# Interface variants of a minibinder against a bacterial tRNA methyltransferase

The target is a bacterial tRNA (adenine(37)-N6)-methyltransferase.

Target sequence: MMELKLIGKINNTHGFKIDIDEAYKEALTAMDGFGHLIVLWWANQMDNPDMRKIMATEKPYKAGPDTIGIFATRSSFRPNPICISVIDVKGIDYNRGIIYTSYIDAEDGTPVLDIKPYYPCSDVVRETKLPEWCAGLPSCIEDSANFDWSNYFNF

Starting binder sequence: GSKTYKLLERVLKSMGASDDDIKILGKAVIKWMEDHGVNTGDIVLMLHMGITVLRYLRKNGLSVSDFSDKEMKKFVKDFFKNNPHKLRRAVFHR

In silico complex, binder last:
């Protein structure tokens, strides 16, 4: 039987934070110096049997196919509503188990499943191949902030 | 579709929405989708819009029943016009 344990939650009161449960604070040992983390969070609002059966969506992208399978999206509507975010680390309060970040695209109270350091040797692919309908997307997170998304999405 | 609307109804009811709330919000979401040429059978967008609006209203101490049909249609239109990133979260998290 596969079992997942929640290690903390996203806290968006007074800035963006991840609150790590007391039981898991020891796992933060030696995180000084990592500037970015990969956060796996649980889209608990989509943890419903009917939503978890969703397999496709219809033409969310102007240049895309009429139907896109959910695995070709980053939607929370999927068989296992596991979502991923890369965050910057502004600081860590080890005693309180708090990781401070500039932004995470998840709601306050969202459960966190896991945290991993961002490693260029594992996480960077210099020559990424994408479908033709992804042409013109930003090549990195930093370039996404100023991208005009209105010409890419059908909504 | 009627299957897509039935799913919206079940999901919103599981979130504690009344039958009247579901009718008012559901009509507004369907109207928005029709006005924007989006297939009303798109389960992902319909559910996402319904859930997003319901959660926003609750966070701000409001109920769907505080709105007439006309007011909710205007609210949904204005809300997503002013918050396009919240709509795009249906298929994309940054």
């Amino acid at each position: 039987m596969m079992e997942l344990k929640l290690i903390g939650k996203i806290n968006n009161t007074h800035g963006f934070k991840i609150d790590i449960d007391e039981a898991y604070k020891e796992a933060l040992t030696a995180m000084d110096g990592f500037g970015h983390l990969i956060v796996l969070w649980w889209a608990n609002q989509m943890d419903n049997p009917d939503m978890r059966k969703i397999m496709a969506t219809e033409k969310p992208y102007k240049a895309g196919p009429d139907t896109i399978g959910i695995f070709a999206t980053r939607s929370s509507f999927r068989p296992n509503p596991i979502c991923i975010s890369v965050i910057d680390v502004k600081g860590i309060d080890y005693n309180r188990g708090i990781i401070y970040t500039s932004y995470i695209d998840a709601e306050d109270g969202t459960p966190v499943l896991d945290i991993k350091p961002y490693y260029p040797c594992s996480d960077v692919v210099r020559e990424t191949k994408l479908p033709e309908w992804c042409a013109g997307l930003p090549s990195c997170i930093e370039d996404s902030a100023n991208f005009d998304w209105s010409n890419y999405f059908n909504f | 579709g009627s299957k897509t609307y039935k799913l919206l109804e079940r999901v919103l009811k599981s979130m504690g929405a009344s039958d009247d709330d579901i009718k008012i919000l559901g009509k507004a979401v369907i109207k928005w989708m029709e006005d924007h040429g989006v297939n009303t059978g798109d389960i992902v967008l319909m559910l996402h819009m319904g859930i997003t609006v319901l959660r926003y209203l609750r966070k701000n101490g409001l109920s769907v029943s505080d709105f007439s049909d006309k007011e909710m249609k205007k609210f949904v239109k204005d809300f997503f016009k002013n918050n396009p990133h919240k709509l795009r979260r249906a298929v994309f998290h940054r």

Every structure and effect on binding described here comes from computation, not experiment.

## Helix 5 and the binder's loops

Trial 1 makes the edit Val91Phe in binder helix 5, where valine lies against target Thr57, Pro60 and Phe153 and shares a backbone hydrogen bond with Arg74. With this edit, engagement with the target is predicted to be preserved. The ring keeps these contacts and adds target Phe155, so the site apparently accepts bulk without rewarding it. The starting design remains the running best.

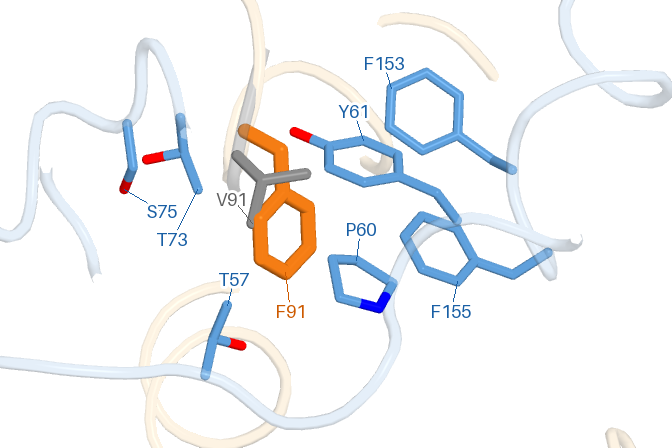
Val91Phe near target Thr57, Pro60, Phe153 and Phe155, with the old side chain gray, the new one orange and target residues blue. In every panel, a dashed line is a polar contact in that particular model; only those that persist from model to model count as bonds in the text.

Trial 2 pairs Asn39Lys with Asp42Tyr in the loop before helix 3. Binder Asn39 grazes target Glu58, while Asp42 touches it and hydrogen-bonds to target Thr57. One would expect this variant to bind about as tightly as the running best. Lys39 rests on target Glu58, and Tyr42 trades the hydrogen bond for contact with target Pro60 and Phe155, which binder Arg88 releases. Gains and losses may cancel.

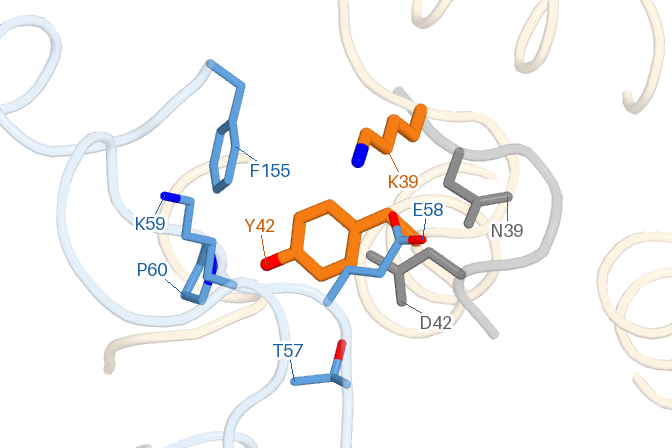
Asn39Lys and Asp42Tyr near target Thr57, Glu58, Pro60 and Phe155.

Trial 3 combines Ser14Asn in helix 1 with Asn39Arg, replacing residues that only brush target Asn48 and Glu58, respectively. Affinity is estimated to be close to that of the running best. Asn14 remains marginal, and Arg39 forms a salt bridge with target Glu58, perhaps too exposed to water to add much.

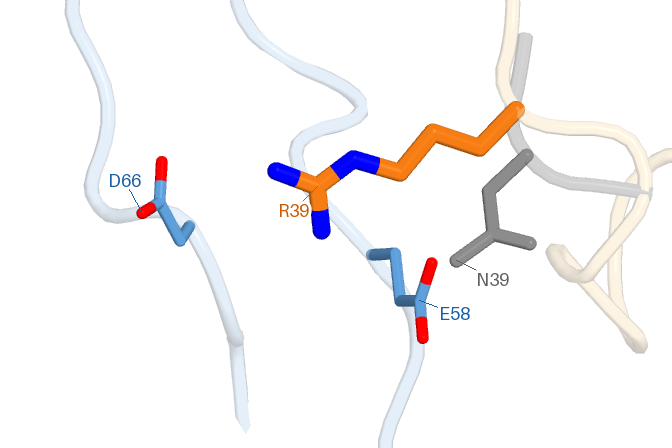
Asn39Arg near target Glu58 and Asp66.

Trial 4 introduces Asp42His and Arg94Tyr. Binder Asp42 hydrogen-bonds to target Thr57, while the terminal Arg94 bonds to the backbone of target Ser144 and, through its own backbone, to target Asp105. The variant is predicted to lose a great deal of affinity. It cannot be placed reliably on the target, so contacts offer no explanation, and neither edit can be blamed alone.

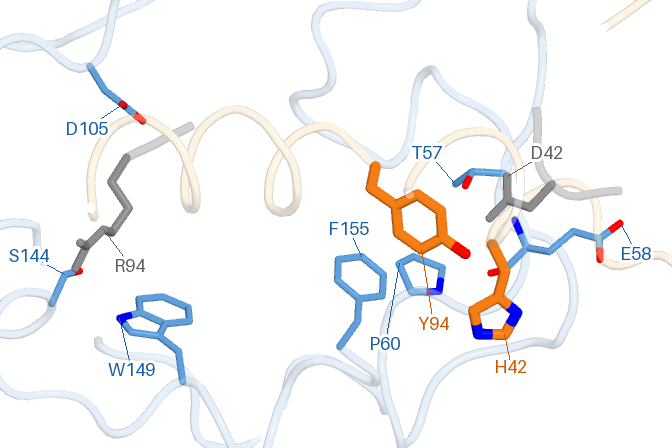
Asp42His and Arg94Tyr laid onto the earlier design's pose, near target Thr57, Glu58, Asp105 and Trp149.

Trial 5 makes Ala90Ser in helix 5, where the alanine backbone hydrogen-bonds to target Ser75. The modelled binder then holds on about as tightly as the running best does. Ser90 lacks that bond and only skims target Asp105, suggesting that the bond is dispensable.

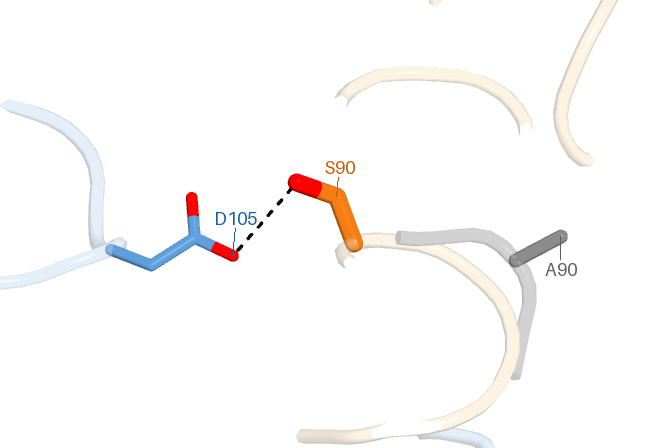
Ala90Ser near target Asp105, with the old binder laid onto the new pose.

## Helix 1 and the start of helix 3

Trial 6 applies Leu7Met to a helix 1 residue resting against target Asp50. The edit makes no appreciable difference to predicted binding. Methionine keeps the same contact, and a charged partner probably offers little to either nonpolar side chain.

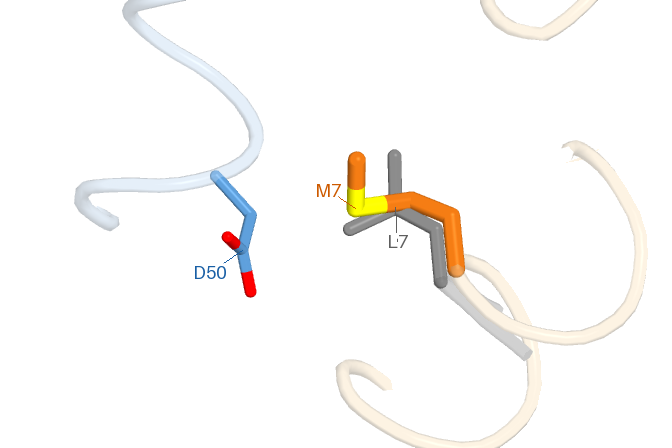
Leu7Met beside target Asp50.

Trial 7 changes the same neighbour of target Asp50 through Leu7Ile. Engagement is predicted to be preserved. Isoleucine also meets Asp50, so side-chain shape seems to matter little here.

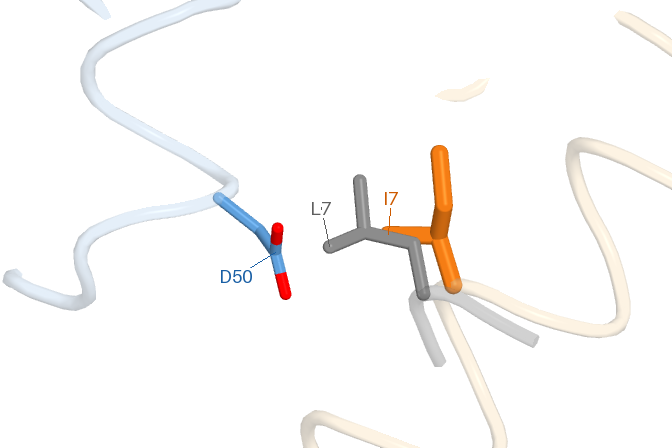
Leu7Ile beside target Asp50.

Trial 8 joins Arg10Gln to Val44Leu. Binder Arg10 forms a salt bridge with target Asp50, and Val44, in helix 3, touches target Thr57 and Phe77. One would expect binding about as tight as that of the running best, still the starting design. Gln10 loses the bridge, while Leu44 additionally reaches target Ile70 and Ser75. Either both effects are small or they offset each other.

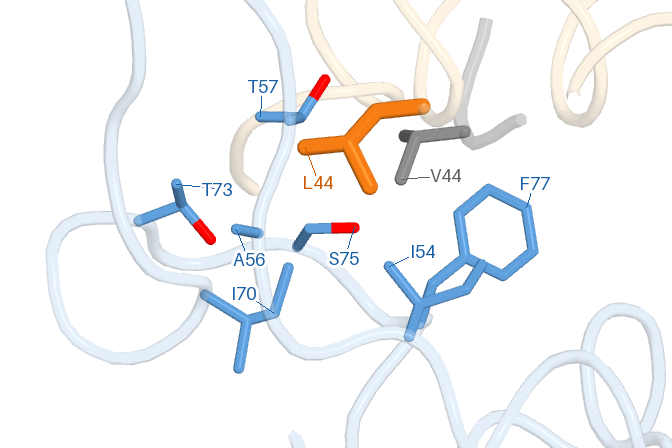
Val44Leu among target Thr57, Ile70, Ser75 and Phe77.

Trial 9 combines Met15Tyr in helix 1 with Ile43Leu in helix 3. Binder Met15 has no stable contact with the target, and Ile43 lies against target Ile54. Affinity is estimated to be higher than that of the running best, and both edits are carried forward. Leu43 retains its partner, whereas Tyr15 rests on target Gln45 and hydrogen-bonds to the backbone of Gln45 and Asp47. Tyrosine, whose hydroxyl can both donate and accept hydrogen bonds, is the likelier contributor, although it is not tested alone.

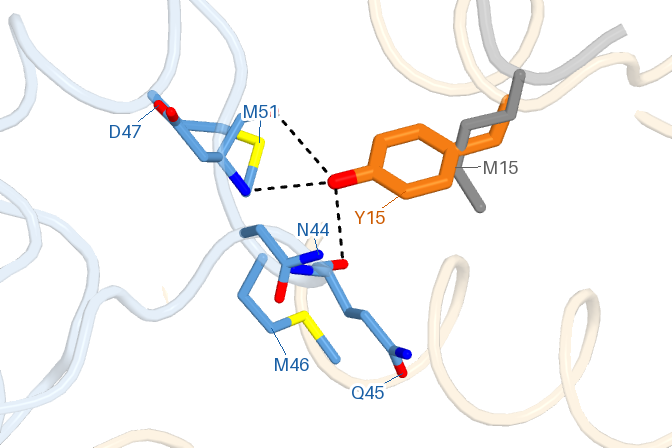
Met15Tyr near target Gln45, Met46, Asp47 and Met51.

Trial 10 applies Val44Leu and Arg94Tyr to the new running best. Binder Val44 touches target Thr57 and Phe77, and the Arg94 backbone bonds to target Asp105. The variant is predicted to lose affinity. Leu44 adds target Ile54 and Ile70 to its contacts, while Tyr94 gives up the backbone bond and leans on target Trp149. Because Leu44 is tolerated in trial 8 and Tyr94 also appears in trial 4, suspicion falls on the tyrosine.

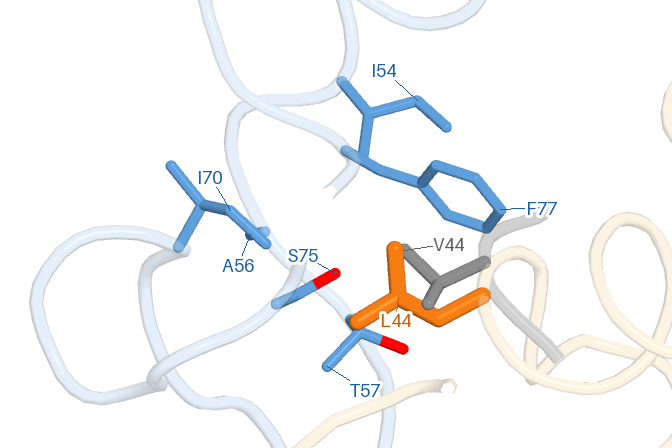
Val44Leu among target Ile54, Thr57, Ile70 and Phe77.

Trial 11 pairs Tyr15Phe with Arg89Lys. Binder Tyr15 bonds to the target backbone at Gln45 and Asp47, and Arg89, in helix 5, forms salt bridges with target Asp105 and Glu107. After these edits, the binder is expected to hold on more loosely than the running best does. Lys89 keeps both bridges, whereas Phe15 touches target Gln45 and Met46 without the hydrogen bonds. The missing hydroxyl is the probable cause, though lysine may contribute.

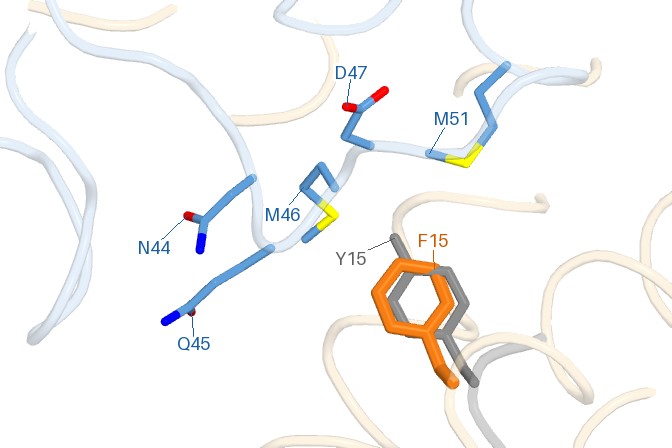
Tyr15Phe near target Gln45, Met46 and Asp47.

## The face of helix 3 and the C-terminal segment

Trial 12 makes Leu43Pro and Ile51Val in helix 3, where the leucine meets target Ile54 and the isoleucine meets target Met46 and Met51. The edits improve predicted binding, and both are carried forward. Each smaller residue keeps the same partners, so the contacts do not explain the gain. Proline may suit the first turn of the helix, but its effect cannot be separated from that of valine.

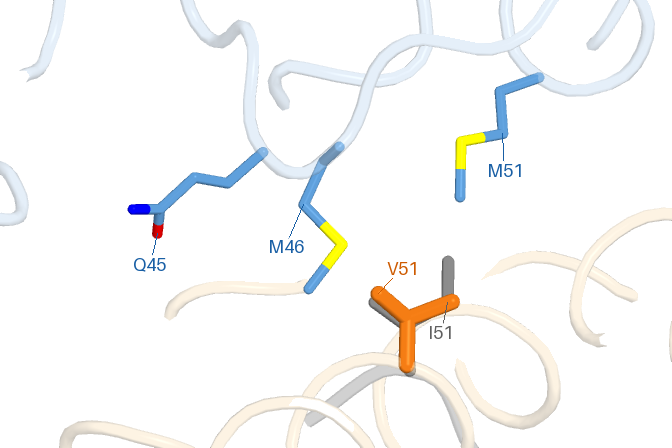
Ile51Val near target Gln45, Met46 and Met51.

Trial 13 introduces Arg55Leu farther along helix 3, where arginine lies against target Gln45. Engagement is predicted to be enhanced, and the edit joins the running best. Leucine keeps that contact, while elsewhere binder Tyr15 reaches target Met51 and binder His93 hydrogen-bonds to target Ser76. A shorter, uncharged side chain may be less costly to bury and may let the interface settle.

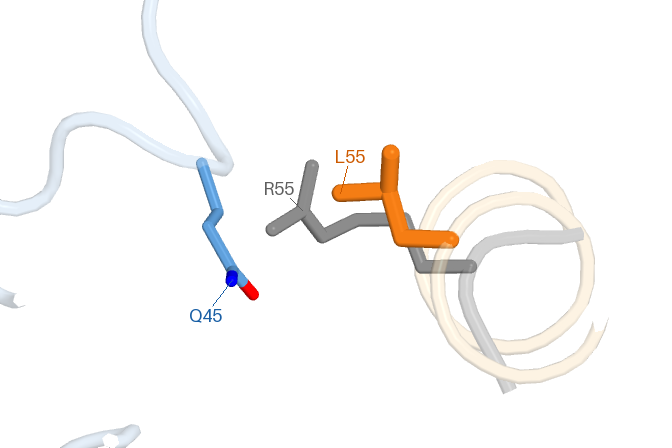
Arg55Leu beside target Gln45.

Trial 14 combines Arg10Asp with Arg94Met. Binder Arg10 pairs with target Asp50, while Arg94 touches target Tyr103 and bonds through its backbone to Asp105. One would expect this variant to bind about as tightly as the running best, which stays unchanged. Asp10 loses steady contact, as suits two like charges. Met94 keeps the backbone bond, adds another to target Ser85 and lies against target Asp105 and Trp149, possibly compensating for the lost salt bridge.

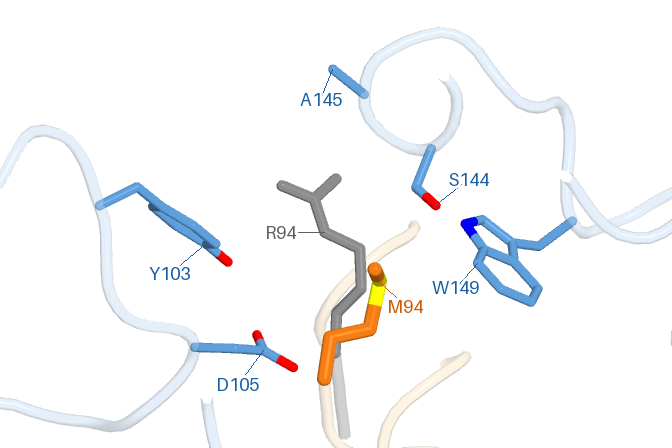
Arg94Met near target Tyr103, Asp105 and Trp149.

Trial 15 makes His48Val in helix 3 and Lys86Asn in helix 5. The histidine touches target Met46, and the lysine forms a salt bridge with target Glu107. Affinity is estimated to be lower than that of the running best. Val48 meets target Phe77 instead, and Asn86 finds no lasting partner. Losing either original contact could account for the decline.

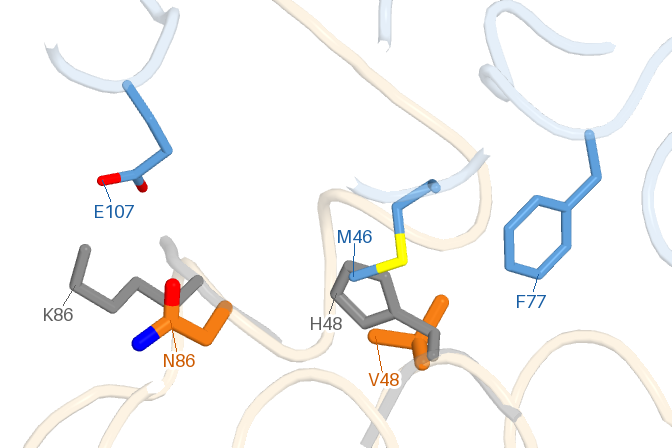
His48Val and Lys86Asn near target Met46, Phe77 and Glu107.

## The interface as a whole

The best design overall is that of trial 13, which is predicted to bind far better than the start. Its net edits are Met15Tyr, Ile43Pro, Ile51Val and Arg55Leu.

Final binder sequence: GSKTYKLLERVLKSYGASDDDIKILGKAVIKWMEDHGVNTGDPVLMLHMGVTVLLYLRKNGLSVSDFSDKEMKKFVKDFFKNNPHKLRRAVFHR

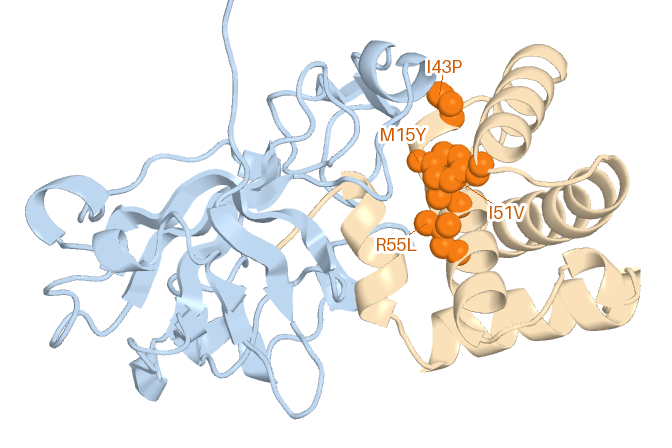
The final complex, with the target pale blue, the binder pale orange and side chains that differ from the start as orange spheres.

Along the target stretch from Gln45 to Ile54, the predictions favor a tyrosine at binder position 15 that bonds to the backbone, together with compact nonpolar residues on helix 3: leucine at 55 and, as a pair, proline at 43 and valine at 51. Near target Asp105 and Glu107, they favor retaining positive side chains at binder positions 86 and 89. Hydrophobic binder residues at 87, 91 and 92 cover the target's aromatic patch of Trp149, Phe153 and Phe155, although only position 91 is varied here.

Binder positions 7, 10, 14, 39, 90 and 91 tolerate the substitutions tried, with no predicted benefit. On the evidence of paired edits, the predictions favor avoiding tyrosine at binder position 94, removal of the hydroxyl at 15, and the combination of His48Val with Lys86Asn.